# A nanobody against a DUF86 domain-containing protein

The target, a DUF86 domain-containing protein from Cyanobacteriota: MQRDKEYILDILEAARKICNYTDGVTFKEFCANEEKQDAVIRRITIIGEATKRLSAEFRQNYPQIEWQEVAGMRDVVVHDYNRVNVRMVWDVVQQDIPQLMSVLTSLEE

The starting nanobody, numbered sequentially rather than by an antibody scheme: QVQLVESGGGSVQAGGSLRLSCAASGRRVSRYNMAWFRQAPGKERENVAVIARFVGPTYYAESVKGRFTISRDNAKNTVYLQMNSLKPEDTAVYYCAADQHYAEDLSDPDAYEYWGQGTQVTVSS

Predicted starting complex, target first:
């Protein structure tokens, strides 16, 4: 329970960095920028790992969140070690990251 | 990739309730933005409700807000639309829709690649 708040903050920080990395970036620019793609994927991986560390009790209190899918977000965007689905990375950045931040920020209240 | 089958439609008196089911196969529903649309005869298909993938915020058309509830059951791989306080203007064919990708407007039918065949709901006055 006490450790869960630390993991939530880790998730929020990683999500905020993803938003900063992609602020003002078009999809075409994102596709052409492997360094930015790699930076975003690293933050997605951190989100997944921190999510896996959340207690079962915490996750059970918020069944509306698909915790298994959040924890496995990297596997959605990366097939094999170095095959990146850039469109799926972009979709995560545009939809899932802002929604995750919104939900988790409200839980800290 | 994902296949959607609606069920639970039928006829009901005004003020009644129905629960529609959208059973998915091939993929987990939690990985898709899922939506219910409806189309009355001679009208454009309109969004009724959305449940977003992953974290799952929900959105409702103003005309159904407070009466309809969209939900997801991962164990059954099924999305539901609970329709309460039904009105004759709710009469339509109801469609389940799914898509994996970001769209600026999830109430737009063009945002969805996968569709069920539809189920008829008829509300008598």
């Amino acid at each position: 329970m006490q450790r869960d708040k630390e993991y939530i903050l880790d998730i929020l920080e990683a999500a905020r960095k993803i938003c900063n990395y992609t602020d003002g970036v078009t999809f075409k620019e994102f596709c052409a920028n492997e360094e930015k793609q790699d930076a975003v994927i690293r933050r997605i991986t951190i989100i997944g790992e921190a999510t896996k560390r959340l207690s079962a009790e915490f996750r059970q209190n918020y069944p509306q969140i698909e915790w298994q899918e959040v924890a496995g977000m990297r596997d959605v965007v990366v097939h094999d070690y170095n095959r990146v689905n850039v469109r799926m990375v972009w979709d995560v950045v545009q939809q899932d990251i802002p929604q995750l931040m919104s939900v988790l920020t409200s839980l800290e209240e | 990739q994902v296949q959607l089958v609606e069920s639970g439609g039928g006829s009901v008196q005004a003020g009644g309730s129905l629960r529609l089911s959208c059973a998915a196969s091939g993929r987990r529903v939690s990985r898709y933005n899922m939506a219910w649309f409806r189309q009355a005869p001679g009208k454009e298909r309109e969004n009724v409700a959305v449940i977003a993938r992953f974290v799952g915020p929900t959105y409702y058309a103003e005309s159904v807000k407070g009466r309809f509830t969209i939900s997801r059951d991962n164990a059954k791989n099924t999305v539901y639309l609970q329709m309460n306080s039904l009105k004759p203007e709710d009469t339509a064919v109801y469609y389940c829709a799914a898509d994996q990708h970001y769209a600026e407007d999830l109430s737009d039918p063009d945002a969805y690649e996968y569709w069920g065949q539809g189920t008829q709901v008829t509300v008598s006055s």

All structures and binding changes here are computed predictions, not measurements.

## Asparagine in place of Leu106

The binder's Leu106, in CDR3, only grazes the target's Gln95. Does asparagine here raise, lower or preserve predicted binding?

It raises it, and this design becomes the reference for the next step. Asn106 has no stable contact with the target, and the binder's Arg53 stops packing against target Asp96. The contacts do not explain the gain.

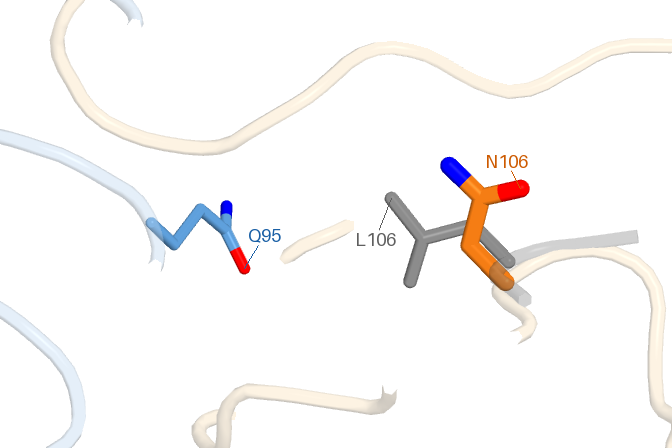
Asparagine in place of Leu106 near Gln95, with the old side chain gray, the new one orange and target residues blue. The close-ups each come from a single predicted structure, whose polar contacts are dashed; some don't hold up in repeat predictions, and the text doesn't count them.

## Tryptophan in place of His101

The binder's His101, in CDR3, rests against target Arg87, Met88 and Asp91 and hydrogen-bonds to Asp91. Is tryptophan a predicted gain, loss or wash?

A large loss, so histidine stays. The nanobody can no longer be placed reliably on the target. The larger ring probably cannot fit against this helix while preserving the hydrogen bond.

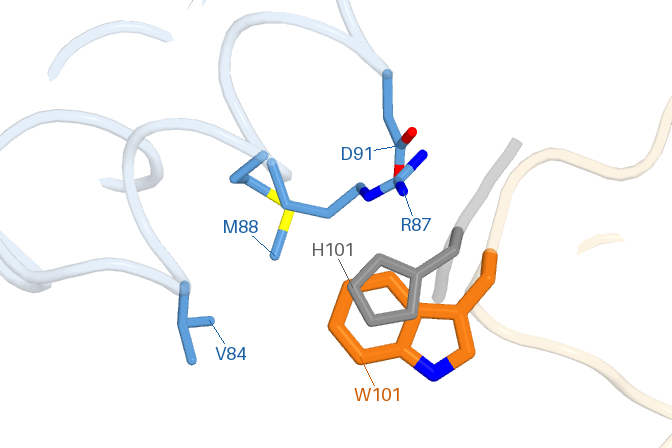
Tryptophan in place of His101, with target Val84, Arg87, Met88 and Asp91.

## Isoleucine in place of Ser30

The binder's Ser30, in CDR1, touches target Glu66 and Glu69 and hydrogen-bonds to Glu69. What does isoleucine do to predicted affinity?

It lowers it, and the reference stands. Ile30 touches both glutamates but has no hydroxyl to offer them, a likely cause. The binder's Phe54 also loses its backbone hydrogen bond to Glu66 and its contact with target Met73, and binder Arg72 no longer packs against Glu66.

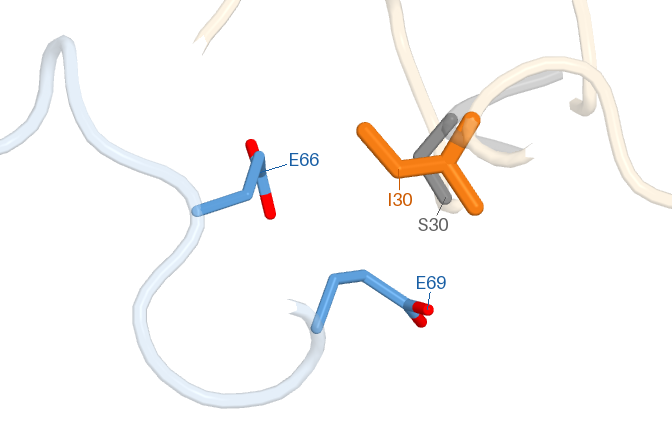
Isoleucine in place of Ser30, with target Glu66 and Glu69.

## Histidine in place of Tyr59

The binder's Tyr59, in CDR2, hydrogen-bonds to target Gln99. Is histidine bad news for predicted binding?

No, the news is neutral, and the change is not kept. His59 makes no lasting contact with the target, which suggests that the tyrosine's hydrogen bond contributes little.

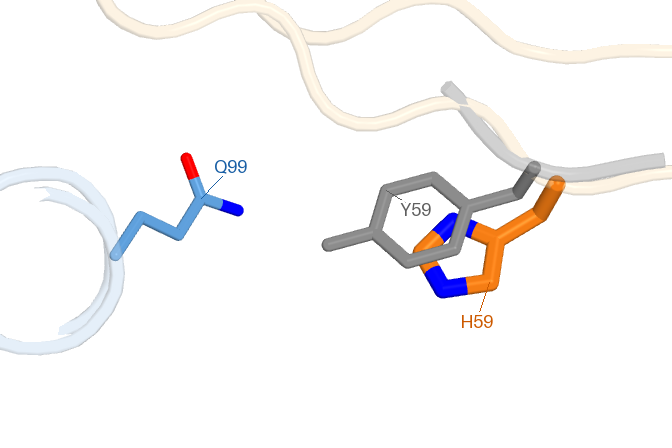
Histidine in place of Tyr59, with target Gln99.

## Serine in place of Tyr102

The binder's Tyr102, in CDR3, lies against target Asp91, Gln94 and Gln95, with a backbone hydrogen bond to Asp91. Is serine expected to increase affinity?

No, a large decrease is expected, and tyrosine stays. No convincing binding arrangement emerges. Serine has a hydroxyl but little surface, so the ring's broad contact with the helix is probably what goes missing.

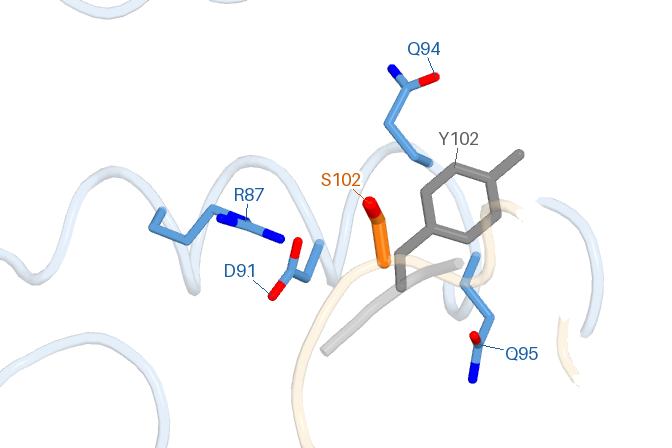
Serine in place of Tyr102, with target Arg87, Asp91, Gln94 and Gln95.

## Tryptophan in place of Arg53

The binder's Arg53, in CDR2, forms a salt bridge with target Asp96. What happens to predicted affinity when tryptophan is introduced?

It falls steeply, so the change is dropped. The modelled complex becomes too uncertain to read contacts from. Tryptophan cannot pair with the aspartate's negative charge, and its rigid bulk may also crowd the site.

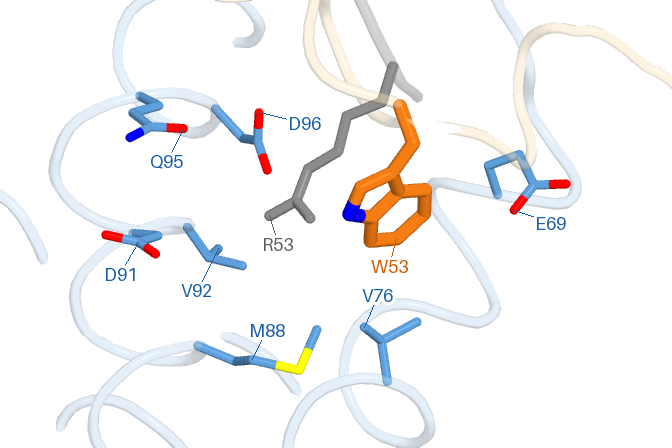
Tryptophan in place of Arg53, with Asp96 and nearby target residues including Val92 and Gln95.

## Serine in place of Ala52

The binder's Ala52, in CDR2, just brushes target Gln95 and Gln99. Does serine raise, lower or preserve predicted binding?

It roughly preserves it, and the reference keeps alanine. Ser52 adds a hydrogen bond to Gln99. A small hydroxyl seems to fit, but the bond may only repay the cost of shedding water.

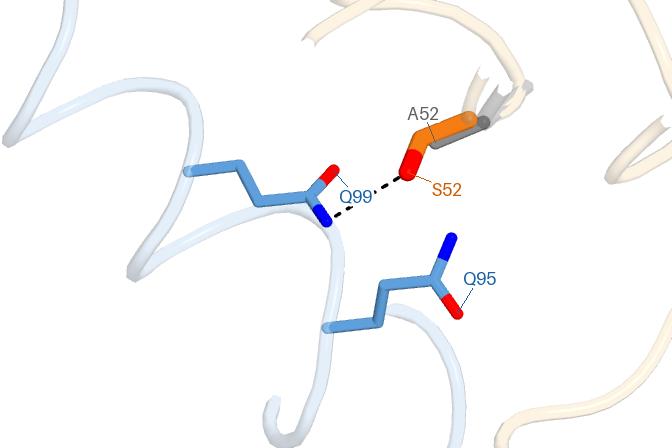
Serine in place of Ala52, with target Gln95 and Gln99.

## Phenylalanine in place of Tyr102

The binder's Tyr102 packs against target Asp91, Gln94 and Gln95, and its backbone bonds to Asp91. Phenylalanine is the same ring without the hydroxyl: predicted gain, loss or wash?

A loss, though milder than with serine, and tyrosine remains. Phe102 keeps all those contacts, so they do not account for the drop. The ring seems to do much of the work, with the hydroxyl perhaps suiting the polar surroundings.

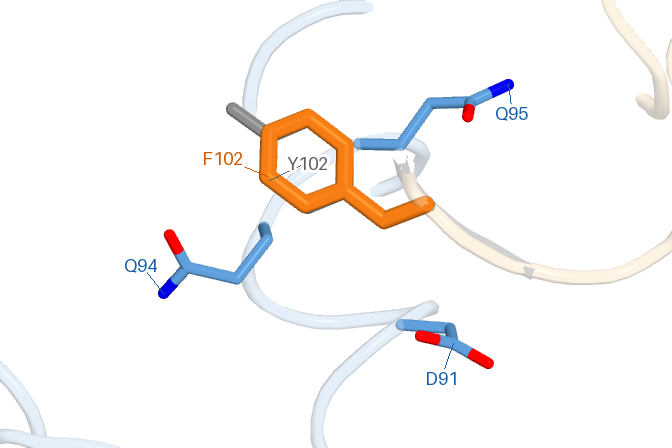
Phenylalanine in place of Tyr102, with target Asp91, Gln94 and Gln95.

## Glutamate in place of Ala52

The binder's Ala52 makes only glancing contact with target Gln95 and Gln99. What does glutamate do to predicted affinity?

It lowers it, so alanine stays. Yet Glu52 hydrogen-bonds to both glutamines and packs against Gln95. Placing a larger, negative side chain near a helix that carries Asp91 and Asp96 may cost more than those bonds return.

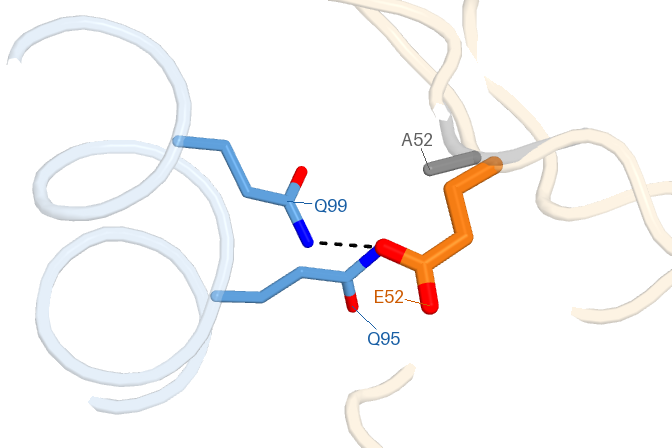
Glutamate in place of Ala52, with target Gln95 and Gln99.

## Glycine in place of Ser30

The binder's Ser30 sits against target Glu66 and Glu69, hydrogen-bonding to the latter. Does glycine spell trouble for predicted binding?

Yes, predicted binding suffers, and serine is retained. Gly30 hardly reaches either glutamate. The binder's Arg53 and Phe54 gain packing against target Asp96 and Val70 respectively, while its His101 loses packing against Arg87 and Asp91. Glycine and isoleucine both give up the hydrogen bond to Glu69, which points to the hydroxyl as the useful feature.

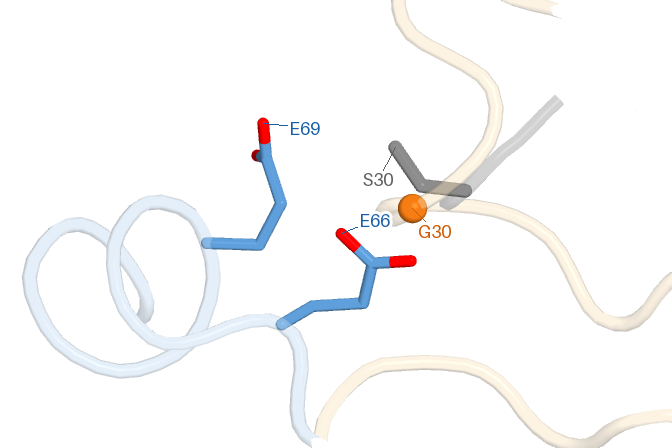
Glycine in place of Ser30, with target Glu66 and Glu69.

## Arginine in place of Pro57

The binder's Pro57, in CDR2, leans on target Gln99. Is arginine expected to increase affinity?

No, a decrease is expected, and proline stays. Arg57 keeps that contact and adds a hydrogen bond to the target's Ser102, while binder Arg53 regains packing against Asp96. Since added contacts do not help, proline may matter for holding the loop in shape.

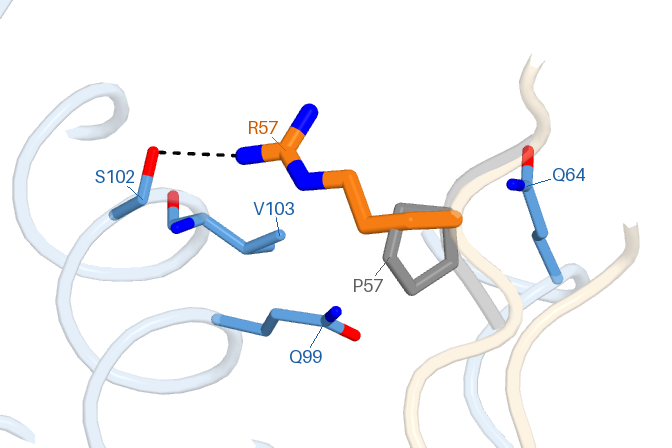
Arginine in place of Pro57, with target Gln64, Gln99, Ser102 and Val103.

## Phenylalanine in place of Val29

The binder's Val29, in CDR1, has no consistent contact with the target. What happens to predicted affinity with phenylalanine here?

It rises, and this design, with Asn106 and Phe29, becomes the reference. Phe29 does not engage the target either, but binder Arg31 now packs against target Val76. Meanwhile the binder's Arg28 loses its salt bridge to Glu69, and its Ser30 and Arg72 stop packing against Glu66. The effect is probably indirect, with the ring resettling CDR1.

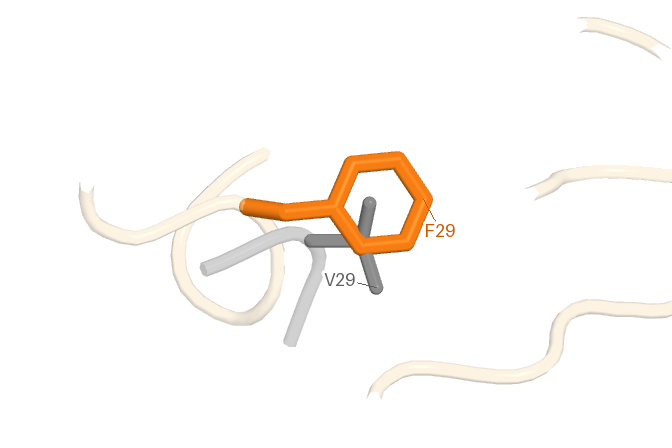
Phenylalanine in place of Val29, with no target residue close enough to draw.

## Valine in place of Phe54

The binder's Phe54, in CDR2, contacts target Glu69, Val76 and Asp96, and its backbone hydrogen-bonds to that of Glu66. Does valine raise, lower or preserve predicted binding?

It raises it, and Val54 joins Asn106 and Phe29 in the reference. It keeps the backbone bond and the contacts with Glu69 and Asp96 but lets go of Val76, while binder Val55 loses touch with target Val103. A compact side chain may sit more easily between the acidic residues, though the contacts alone do not show why.

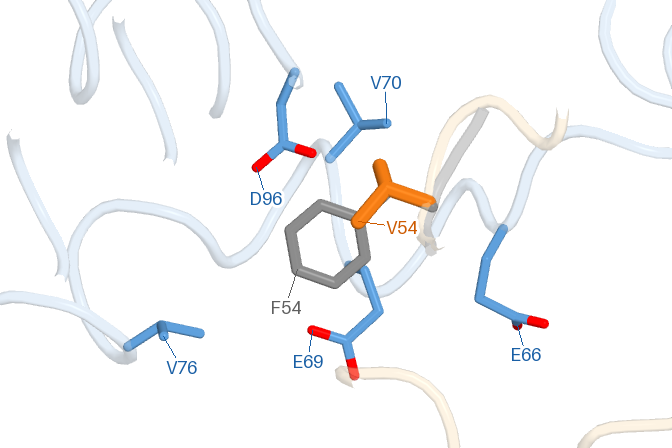
Valine in place of Phe54, with target Glu66, Glu69, Val70, Val76 and Asp96.

## Valine in place of Tyr102

In this reference, the binder's Tyr102 still covers target Asp91, Gln94 and Gln95 and bonds to Asp91 through its backbone. Is valine a predicted gain, loss or wash?

A heavy loss, so the change is discarded. Val102 touches Asp91 and Gln95 but loses Gln94 and the backbone bond. A short, branched side chain apparently cannot stand in for a flat ring.

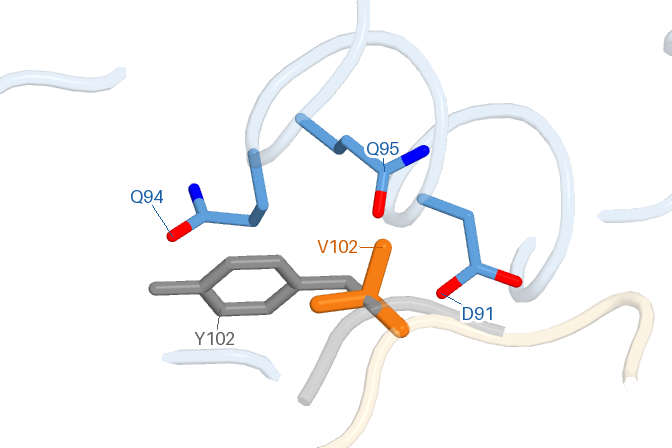
Valine in place of Tyr102, with target Asp91, Gln94 and Gln95.

## Aspartate in place of Tyr102

The binder's Tyr102 meets target Gln94 and Gln95 as well as Asp91, its backbone partner. What does aspartate do to predicted affinity?

It lowers it sharply, and tyrosine stays. The prediction yields no dependable complex. Like serine and valine, aspartate lacks the ring, and its charge probably repels Asp91 too.

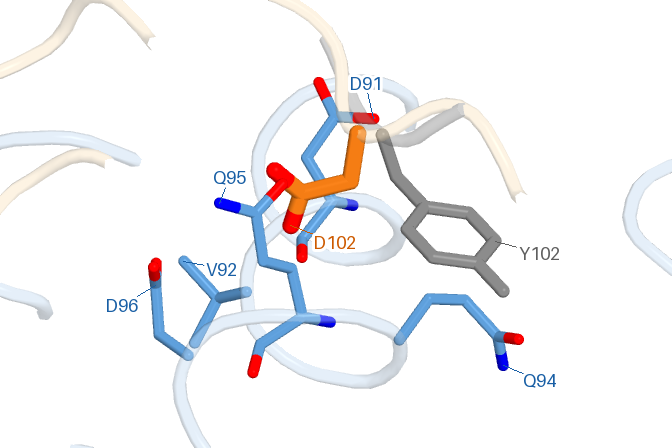
Aspartate in place of Tyr102, laid onto the reference's pose, with target Asp91, Val92, Gln94, Gln95 and Asp96.

## Aspartate in place of Pro57

The binder's Pro57 still rests on target Gln99. Is aspartate bad news for predicted binding?

Yes, very bad news, and the reference stands. Asp57 keeps the Gln99 contact and binder Val55 regains target Val103, but binder Val54 loses its packing against Glu69. As with arginine, the loop may miss proline's rigidity, and a negative charge facing an acidic target could explain the steeper fall.

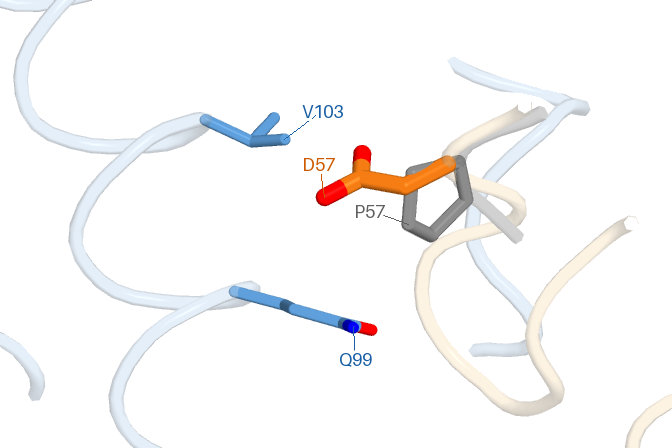
Aspartate in place of Pro57, with target Gln99 and Val103.

## The resulting design

The best design has phenylalanine in place of Val29, valine in place of Phe54 and asparagine in place of Leu106. Its interface is confidently modelled, and its predicted binding is far better than that of the starting nanobody.

Its sequence: QVQLVESGGGSVQAGGSLRLSCAASGRRFSRYNMAWFRQAPGKERENVAVIARVVGPTYYAESVKGRFTISRDNAKNTVYLQMNSLKPEDTAVYYCAADQHYAEDNSDPDAYEYWGQGTQVTVSS

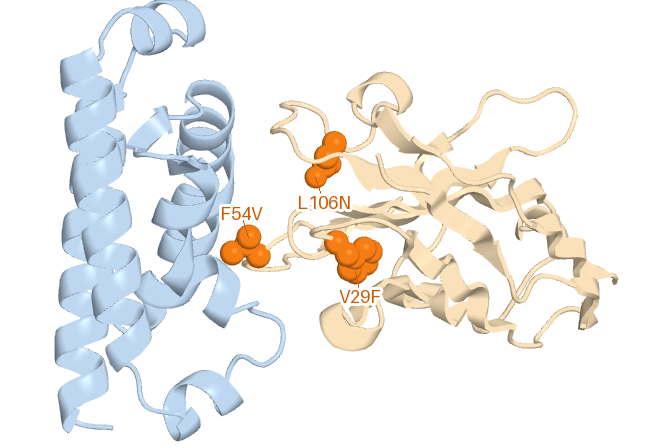
The whole final complex, with the target pale blue, the binder pale orange and the changed side chains as orange spheres.

## What this target wants from a binder

The predictions favor polar and positive partners for the target's acidic residues. Along the helix bearing Asp91 and Asp96, the binder does best with histidine at 101 bonding to Asp91, arginine at 53 pairing with Asp96, and an aromatic ring at 102, preferably tyrosine. At target Glu69, the hydroxyl of binder Ser30 is favored over isoleucine or glycine.

In CDR2, the predictions prefer valine to phenylalanine at 54, proline at 57 and a small residue at 52. Away from direct contact, they favor phenylalanine at 29 and asparagine at 106.

Other binder residues contribute contacts but are never varied. Arg31 forms a salt bridge with Glu69, Asn33 and Asn74 hydrogen-bond to Gln95 and Glu66 respectively, and Val55 packs against Ile65, Gln99 and Leu100.

The predictions disfavor tryptophan at 53 or 101, losing the ring at 102, arginine at 57, and acidic side chains at 52, 57 or 102. Extra hydrogen bonds alone bring no predicted gain at 52 or 57, where size, charge and loop shape seem to matter more.